The starting design is a 123-residue nanobody modelled against a 25S rRNA (uridine-N(3))-methyltransferase BMT5-like domain-containing protein from the Heliantheae alliance, possibly just one domain of it.

Target sequence: MYSHQPGSPQQQPEEEPEEGGKDVIPELYNTSQKILIACLEDFTVACEIASKLGDATNIVVMSPYSCGEMKRLYENARSQMLDLSKLGATIVFDADFHKFHEDSRINHTRYDRIILV

Starting nanobody, numbered sequentially along the chain: QVQLQESGGGLVQAGDSLRLSCAASGRTISTYVMGWFRQAPGKEREFVAASLETTAYADSVKGRFTISRNNAKNTVYLQMNSLKPEDTAVYYCVAQDPSGVFSFHKAEFYDYWGQGTQVTVSS

Computed backbone of the complex, before any changes:
């Protein structure tokens, strides 16, 4: 007689919604984590992460472009830079993403997360 | 090179206001991040405020302190209202060229430091 106890455990996914690389759920990051964000284009994703956390003092953002190039290439870059820095982030310009371990502006921190966007 | 000289420190009572001034020389400050750090006895240097096109403040001073600048006079100010004993510290004017790294909050990216001015707030 198999069915004399109705309470068998049911496996269900308990995951919250996940986002892809471009749509990373901010709840996966917290303010105690040291995060390096490599931005191939503008700072939109970096701003989304920083804004959700409300405190970006442990976030370093790097760009392959100079500050001037960023402002020329991307309409929102200037305001994004100010927003990030106001939240405490550090923005490193002219960074070589293949050699960031050699960049003294970056390599003195042991990062918990490194994100390419 | 930029040289920075603070003034306006002193002894005040809790609830009082003070205005610090920082005179810069050597170069114009219009493109520099200008700011204030403080160091209480036995503690590490602490970010207070920074200014470029926008401003940033430490949580402990928001709503009480205001940073401002006059680029024509090459001068930066810190208006400190509703002072508390925990604001007692040496206050340093600081400057950063933001062209390679842009950071308001981290002392390591400020290349120029004044000699400091003492602010003492008694209860």

The binder's CDR3 runs beside a target strand and the loop that follows it, with G100 and F102 hydrogen-bonding backbone to backbone with target F93 and I91. Binder F102 and F104 also reach a neighbouring target helix, where CDR2 rests and binder E53 forms a salt bridge with target R78.

All structures and binding effects here are computed, not measured. Each design is made from, and compared with, the best so far, called the reference. Substitutions always refer to the binder.

## Design 1

Does A56W raise, lower or preserve predicted binding?

It lowers it. In CDR2, alanine lies against target K86. Tryptophan reaches target S85 as well, but binder E53 and T54 lose their contact with target L82. The large ring probably displaces its neighbours from the helix.

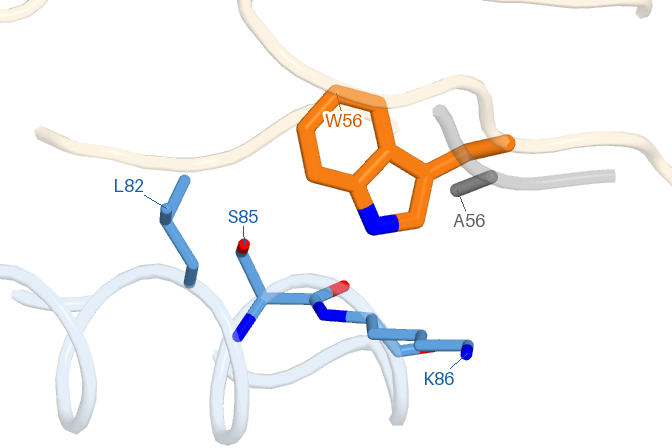
A56W beside target L82, S85 and K86, with the old side chain gray, the new one orange and target residues blue. Dashes in these pictures mark polar contacts in a single prediction; the text goes by what most predictions agree on, which may be fewer bonds.

## Design 2

What verdict would you give S103G?

Unfavourable; predicted binding goes down. This CDR3 serine rests on target T90 and hydrogen-bonds to it, whereas glycine only grazes target S85 and A89. Losing the hydroxyl and loosening the backbone may both contribute.

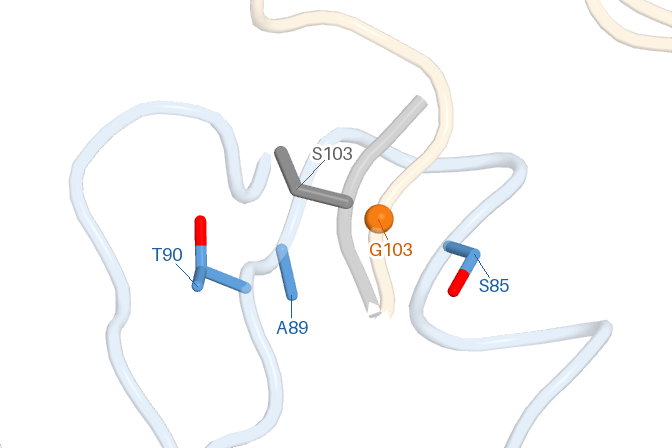
S103G with target S85, A89 and T90.

## Design 3

What happens to binding in the E53N variant?

It is expected to fall. Glutamate pairs with target R78 and leans on target L82. Asparagine, shorter and uncharged, hardly reaches either, suggesting that this position benefits from length and negative charge.

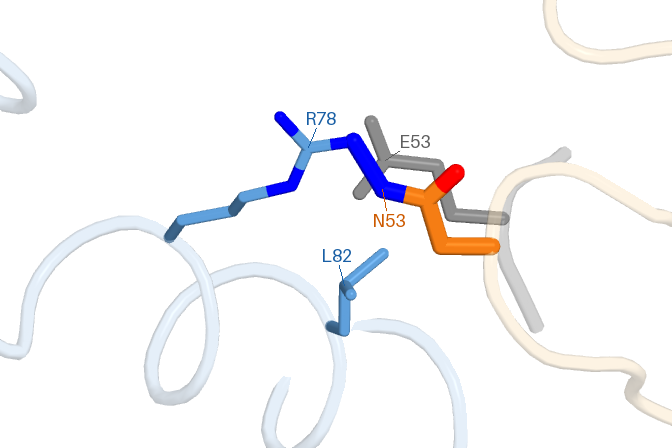
E53N with target R78 and L82.

## Design 4

Is F109L predicted to be the better binder?

No, it is predicted to be comparable, and the reference stays. Leucine gives up most of this CDR3 phenylalanine's contact with target T90, while binder S103 gains a hydrogen bond to the backbone of target A89. An aromatic ring seems optional here.

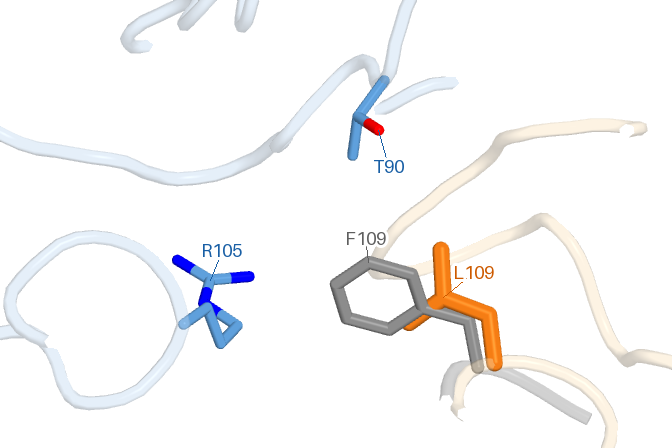
F109L with target T90 and R105.

## Design 5

Is V101Y enhancing, neutral or detrimental to predicted affinity?

Strongly detrimental. Valine sits against target R105; tyrosine keeps that contact and adds target V92. The contacts do not explain the loss, though a large ring may fit poorly between the residues that pair with the target backbone.

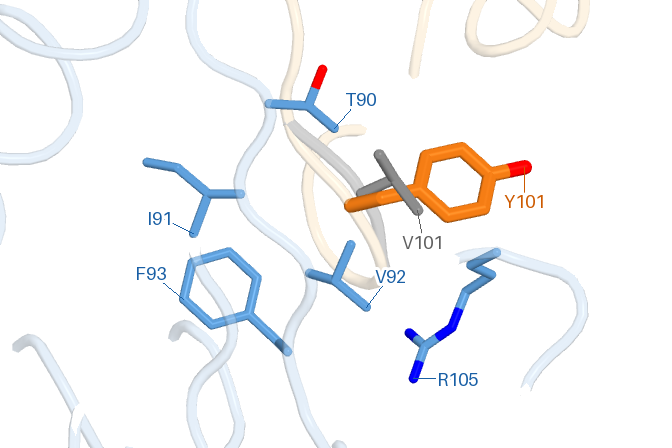
V101Y with target T90, I91, V92, F93 and R105.

## Design 6

Does V101S+S103T+K106N raise, lower or preserve predicted binding?

It lowers it sharply, and the binder cannot be placed reliably. In the reference, V101 meets target R105, S103 bonds to target T90, and K106 bonds to both T90 and the backbone of target T57. With all these CDR3 positions altered together, none can be singled out.

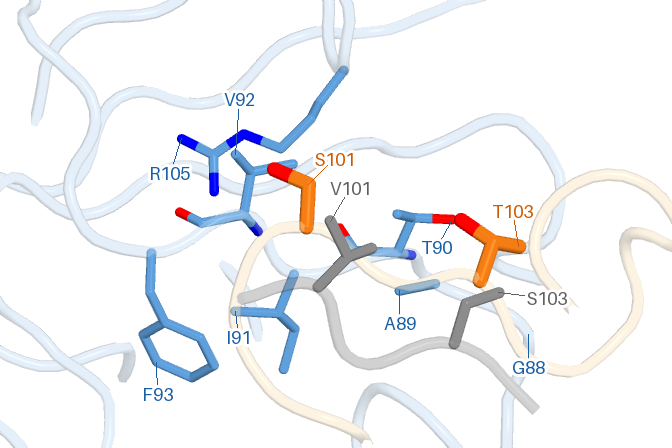
S103T and V101S, laid onto the earlier design's pose, with target G88 to F93 and R105.

## Design 7

What verdict would you give T55M+F104W+H105R?

Favourable; predicted binding goes up, and this becomes the reference. Tryptophan keeps phenylalanine's contacts with target S85 and K86 and extends to L82. The binder's new arginine stays against target G88 and adds a hydrogen bond to the backbone of K86. Methionine, like threonine, only brushes K86. Wider coverage of the helix and its end plausibly helps, but this design cannot divide the credit.

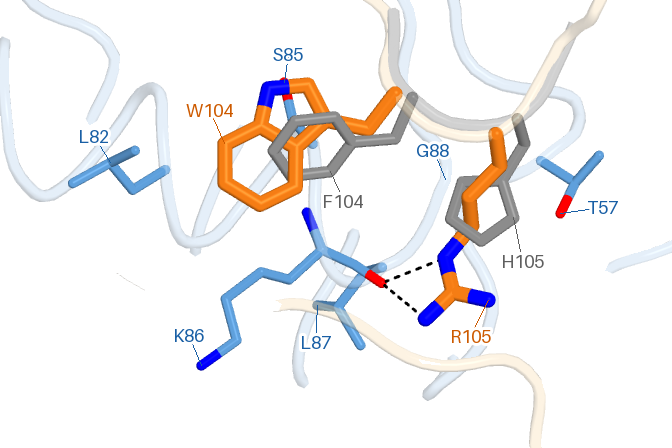
H105R and F104W with target T57, L82, S85, K86, L87 and G88.

## Design 8

What happens to binding in the E53Y+F102K+W104D variant?

It is expected to fall steeply, and no dependable pose emerges. The glutamate that pairs with target R78 is gone, and charges replace rings that covered the helix around target L82 and S85. Burying charge is costly, though any of these substitutions could be responsible.

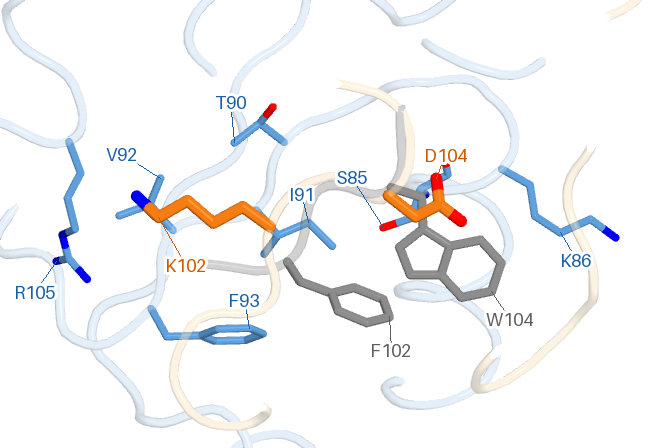
F102K and W104D, laid onto the earlier design's pose, with target S85, K86, T90 to F93 and R105.

## Design 9

Is L52G+P98V+F102I predicted to be the better binder?

No, it is predicted to be comparable and is not kept. Glycine loses a faint contact with target L82, and valine, like proline, skims target C67. Isoleucine preserves the backbone bond to target I91 but moves its packing from M81, L82, S85 and I91 to F93. Position 102 appears to tolerate a non-aromatic hydrophobe, at least in this combination.

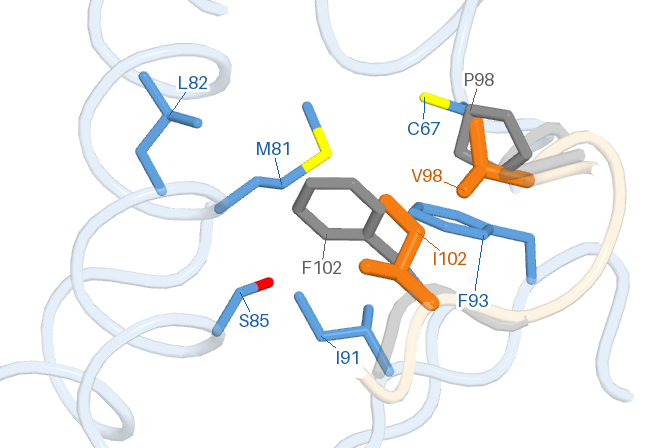
F102I and P98V with target C67, M81, L82, S85, I91 and F93.

## Design 10

Is V101T enhancing, neutral or detrimental to predicted affinity?

Detrimental. Threonine has nearly valine's shape, with a hydroxyl replacing a methyl, yet it only grazes target R105 and the stretch from T90 to F93. Taken with V101Y, this suggests that the site prefers something both compact and nonpolar.

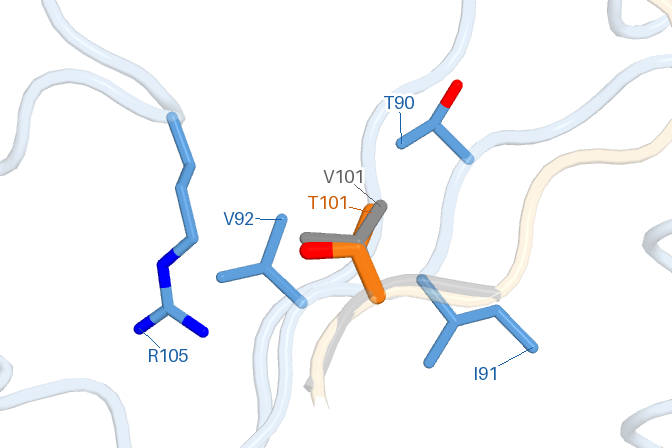
V101T with target T90, I91, V92 and R105.

## Design 11

Does E53A+G100N+K106Y raise, lower or preserve predicted binding?

It lowers it greatly, leaving the pose uncertain. Alanine cannot form the salt bridge to target R78, and tyrosine replaces the amine that bonded to target T57 and T90. Asparagine adds a side chain where glycine's backbone met target F93 and R105. Their separate effects are unknown.

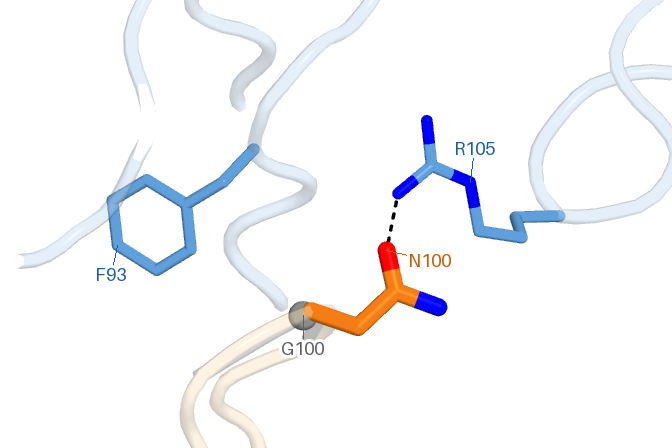
G100N with target F93 and R105.

## Design 12

What verdict would you give M55Y+G100I+F109S?

Very unfavourable; predicted binding drops steeply. Tyrosine still only brushes target K86, isoleucine keeps the backbone bonds to target F93 and R105, and binder W104 even gains hydrogen bonding to target S85. The visible loss is at 109, where serine no longer reaches target T90, but a branched residue at 100 could also strain the loop.

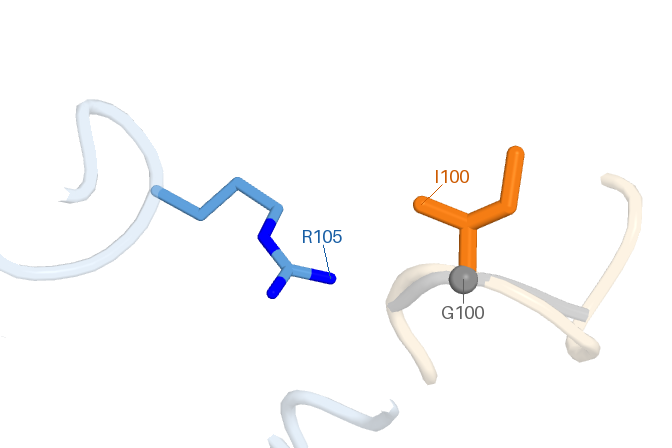
G100I with target R105.

## Design 13

What happens to binding in the W104F variant?

It is expected to fall. Phenylalanine keeps target S85 and K86, and its backbone gains a hydrogen bond to S85, but it falls short of L82. In this setting, tryptophan's broader cover of the helix seems to be worth more.

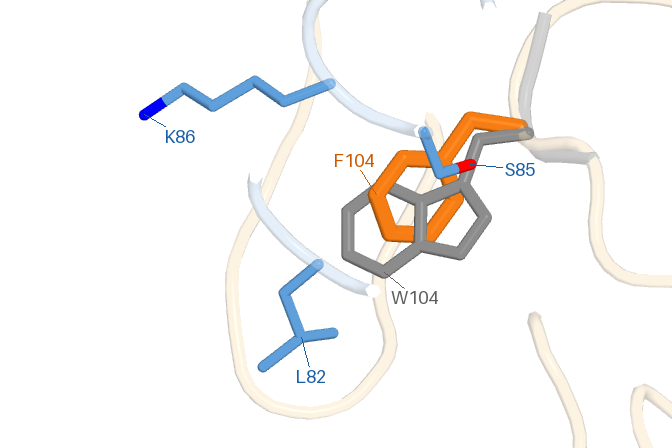
W104F with target L82, S85 and K86.

## Design 14

Is G100Q predicted to be the better binder?

No, it is predicted to be comparable, so glycine stays. The backbone bonds to target F93 and R105 persist, and glutamine's side chain also bonds to that arginine. Glycine is evidently not required, and the added bond may merely replace bonds to water.

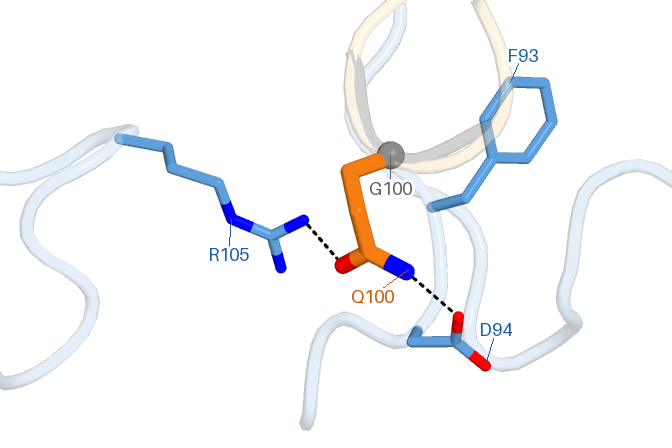
G100Q with target F93, D94 and R105.

## Design 15

Is F102L enhancing, neutral or detrimental to predicted affinity?

Enhancing, and this becomes the reference. Leucine retains the backbone bond to target I91 and the packing against M81 and I91, while releasing L82 and S85. Lost contacts do not explain a gain, but the smaller hydrophobe may settle more easily between helix and strand.

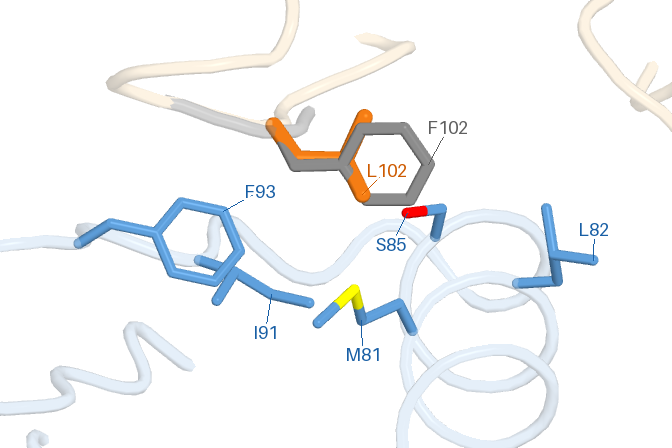
F102L with target M81, L82, S85, I91 and F93.

## Design 16

Does T28S+T54V+W104F raise, lower or preserve predicted binding?

It raises it, and all three substitutions pass into the reference. Position 28, in CDR1, makes no lasting target contact with either residue. Valine packs against target L82, which threonine only grazed, while phenylalanine at 104 draws back to target S85. Binder R105 gains contact with target T57 but loses its bond to the K86 backbone, and binder K106 loses its bond to target T90.

W104F alone was unfavourable in design 13, before F102L. Valine may now take over the covering of L82, although its effect is not isolated.

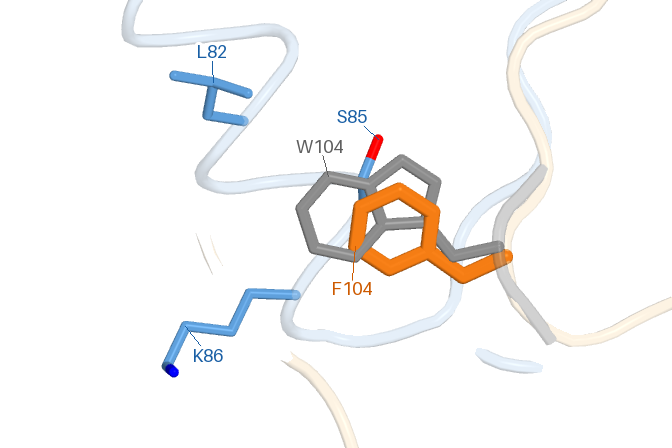
W104F with target L82, S85 and K86.

## Design 17

What verdict would you give A56L?

Very unfavourable; predicted binding drops sharply. Leucine presses on target K86, which alanine now only brushes, and binder K106 regains its bond to target T90. However, binder L102 loses target M81. As with A56W, added bulk here seems to unseat contacts elsewhere.

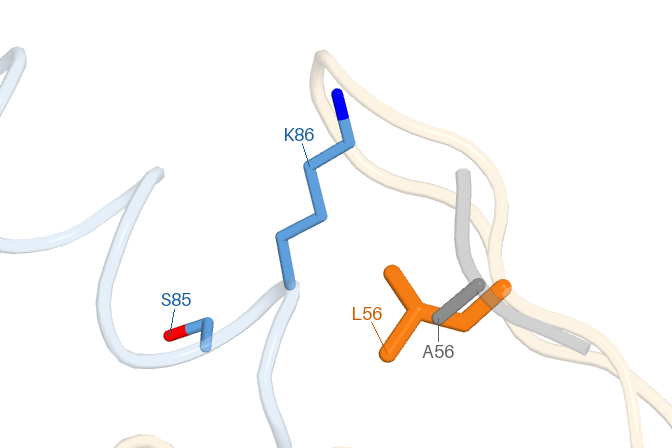
A56L with target S85 and K86.

## Design 18

What happens to binding in the M55T variant?

It is expected to stay about level, and methionine is kept. In this reference, position 55 hydrogen-bonds to target K86 through its backbone, and threonine does the same. That would explain why the exchange matters little.

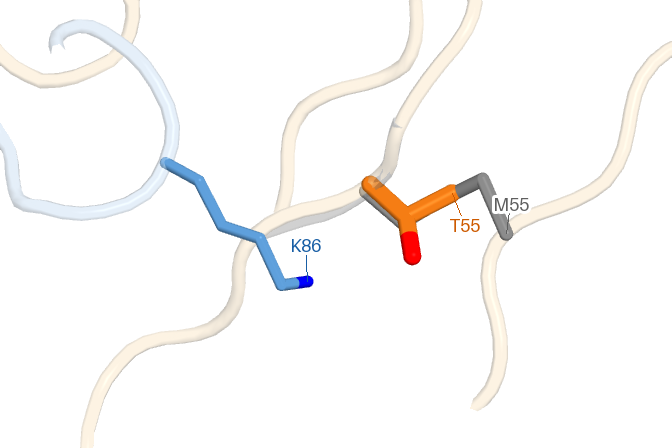
M55T with target K86.

## Design 19

Is F109D predicted to be the better binder?

No, it is predicted to be much worse. Phenylalanine lies against target T90 and R105, whereas aspartate holds neither, despite the arginine's opposite charge. Binder R105 also loses target T57, and binder E53's added packing on target R78 does not compensate. Since leucine was tolerated earlier, hydrophobic bulk is probably what counts.

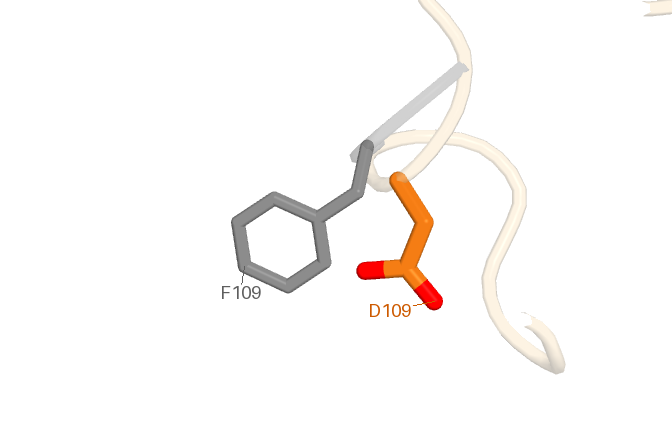
F109D, with the old binder laid onto the new pose and no target residue close enough to be drawn.

## The resulting binder

The best overall is design 16, which differs from the start by T28S+T54V+T55M+F102L+H105R. It is predicted to bind far better than the start, with a confidently modelled interface.

Final sequence: QVQLQESGGGLVQAGDSLRLSCAASGRSISTYVMGWFRQAPGKEREFVAASLEVMAYADSVKGRFTISRNNAKNTVYLQMNSLKPEDTAVYYCVAQDPSGVLSFRKAEFYDYWGQGTQVTVSS

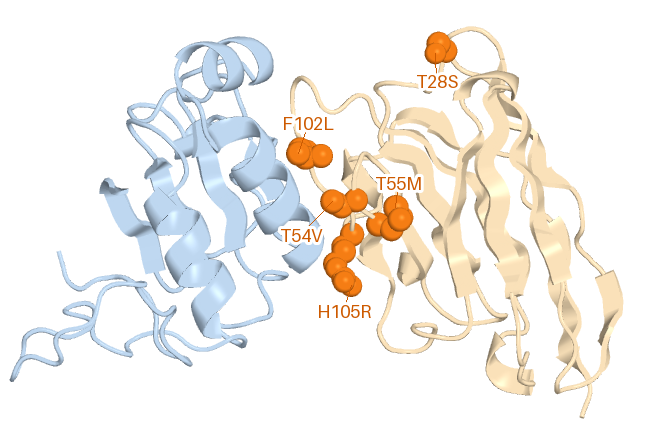
The whole final complex, with the target pale blue, the binder pale orange and side chains that differ from the start as orange spheres.

## What this target wants

Along the target strand, the predictions favor a CDR3 that pairs its backbone with target I91 and F93 through binder positions 102 and 100. Position 100 accepts glycine or glutamine, 101 prefers compact, nonpolar valine, and 102 does best with leucine against target M81 and I91. Serine at 103 supplies a hydroxyl for target T90, and 109 suits a hydrophobe such as phenylalanine or leucine.

On the helix, they favor glutamate at binder position 53 facing target R78, and nonpolar cover for target L82, which tryptophan at 104 or valine at 54 provides, depending on the design. An aromatic residue at 104 and arginine at 105 accompany every improvement, though the arginine is never tested alone. Position 55 takes methionine or threonine.

The predictions disfavor bulk at 56, tyrosine or threonine at 101, glycine at 103, asparagine at 53 and aspartate at 109. Extra contacts at one position are a poor trade when they loosen the binder's hold elsewhere.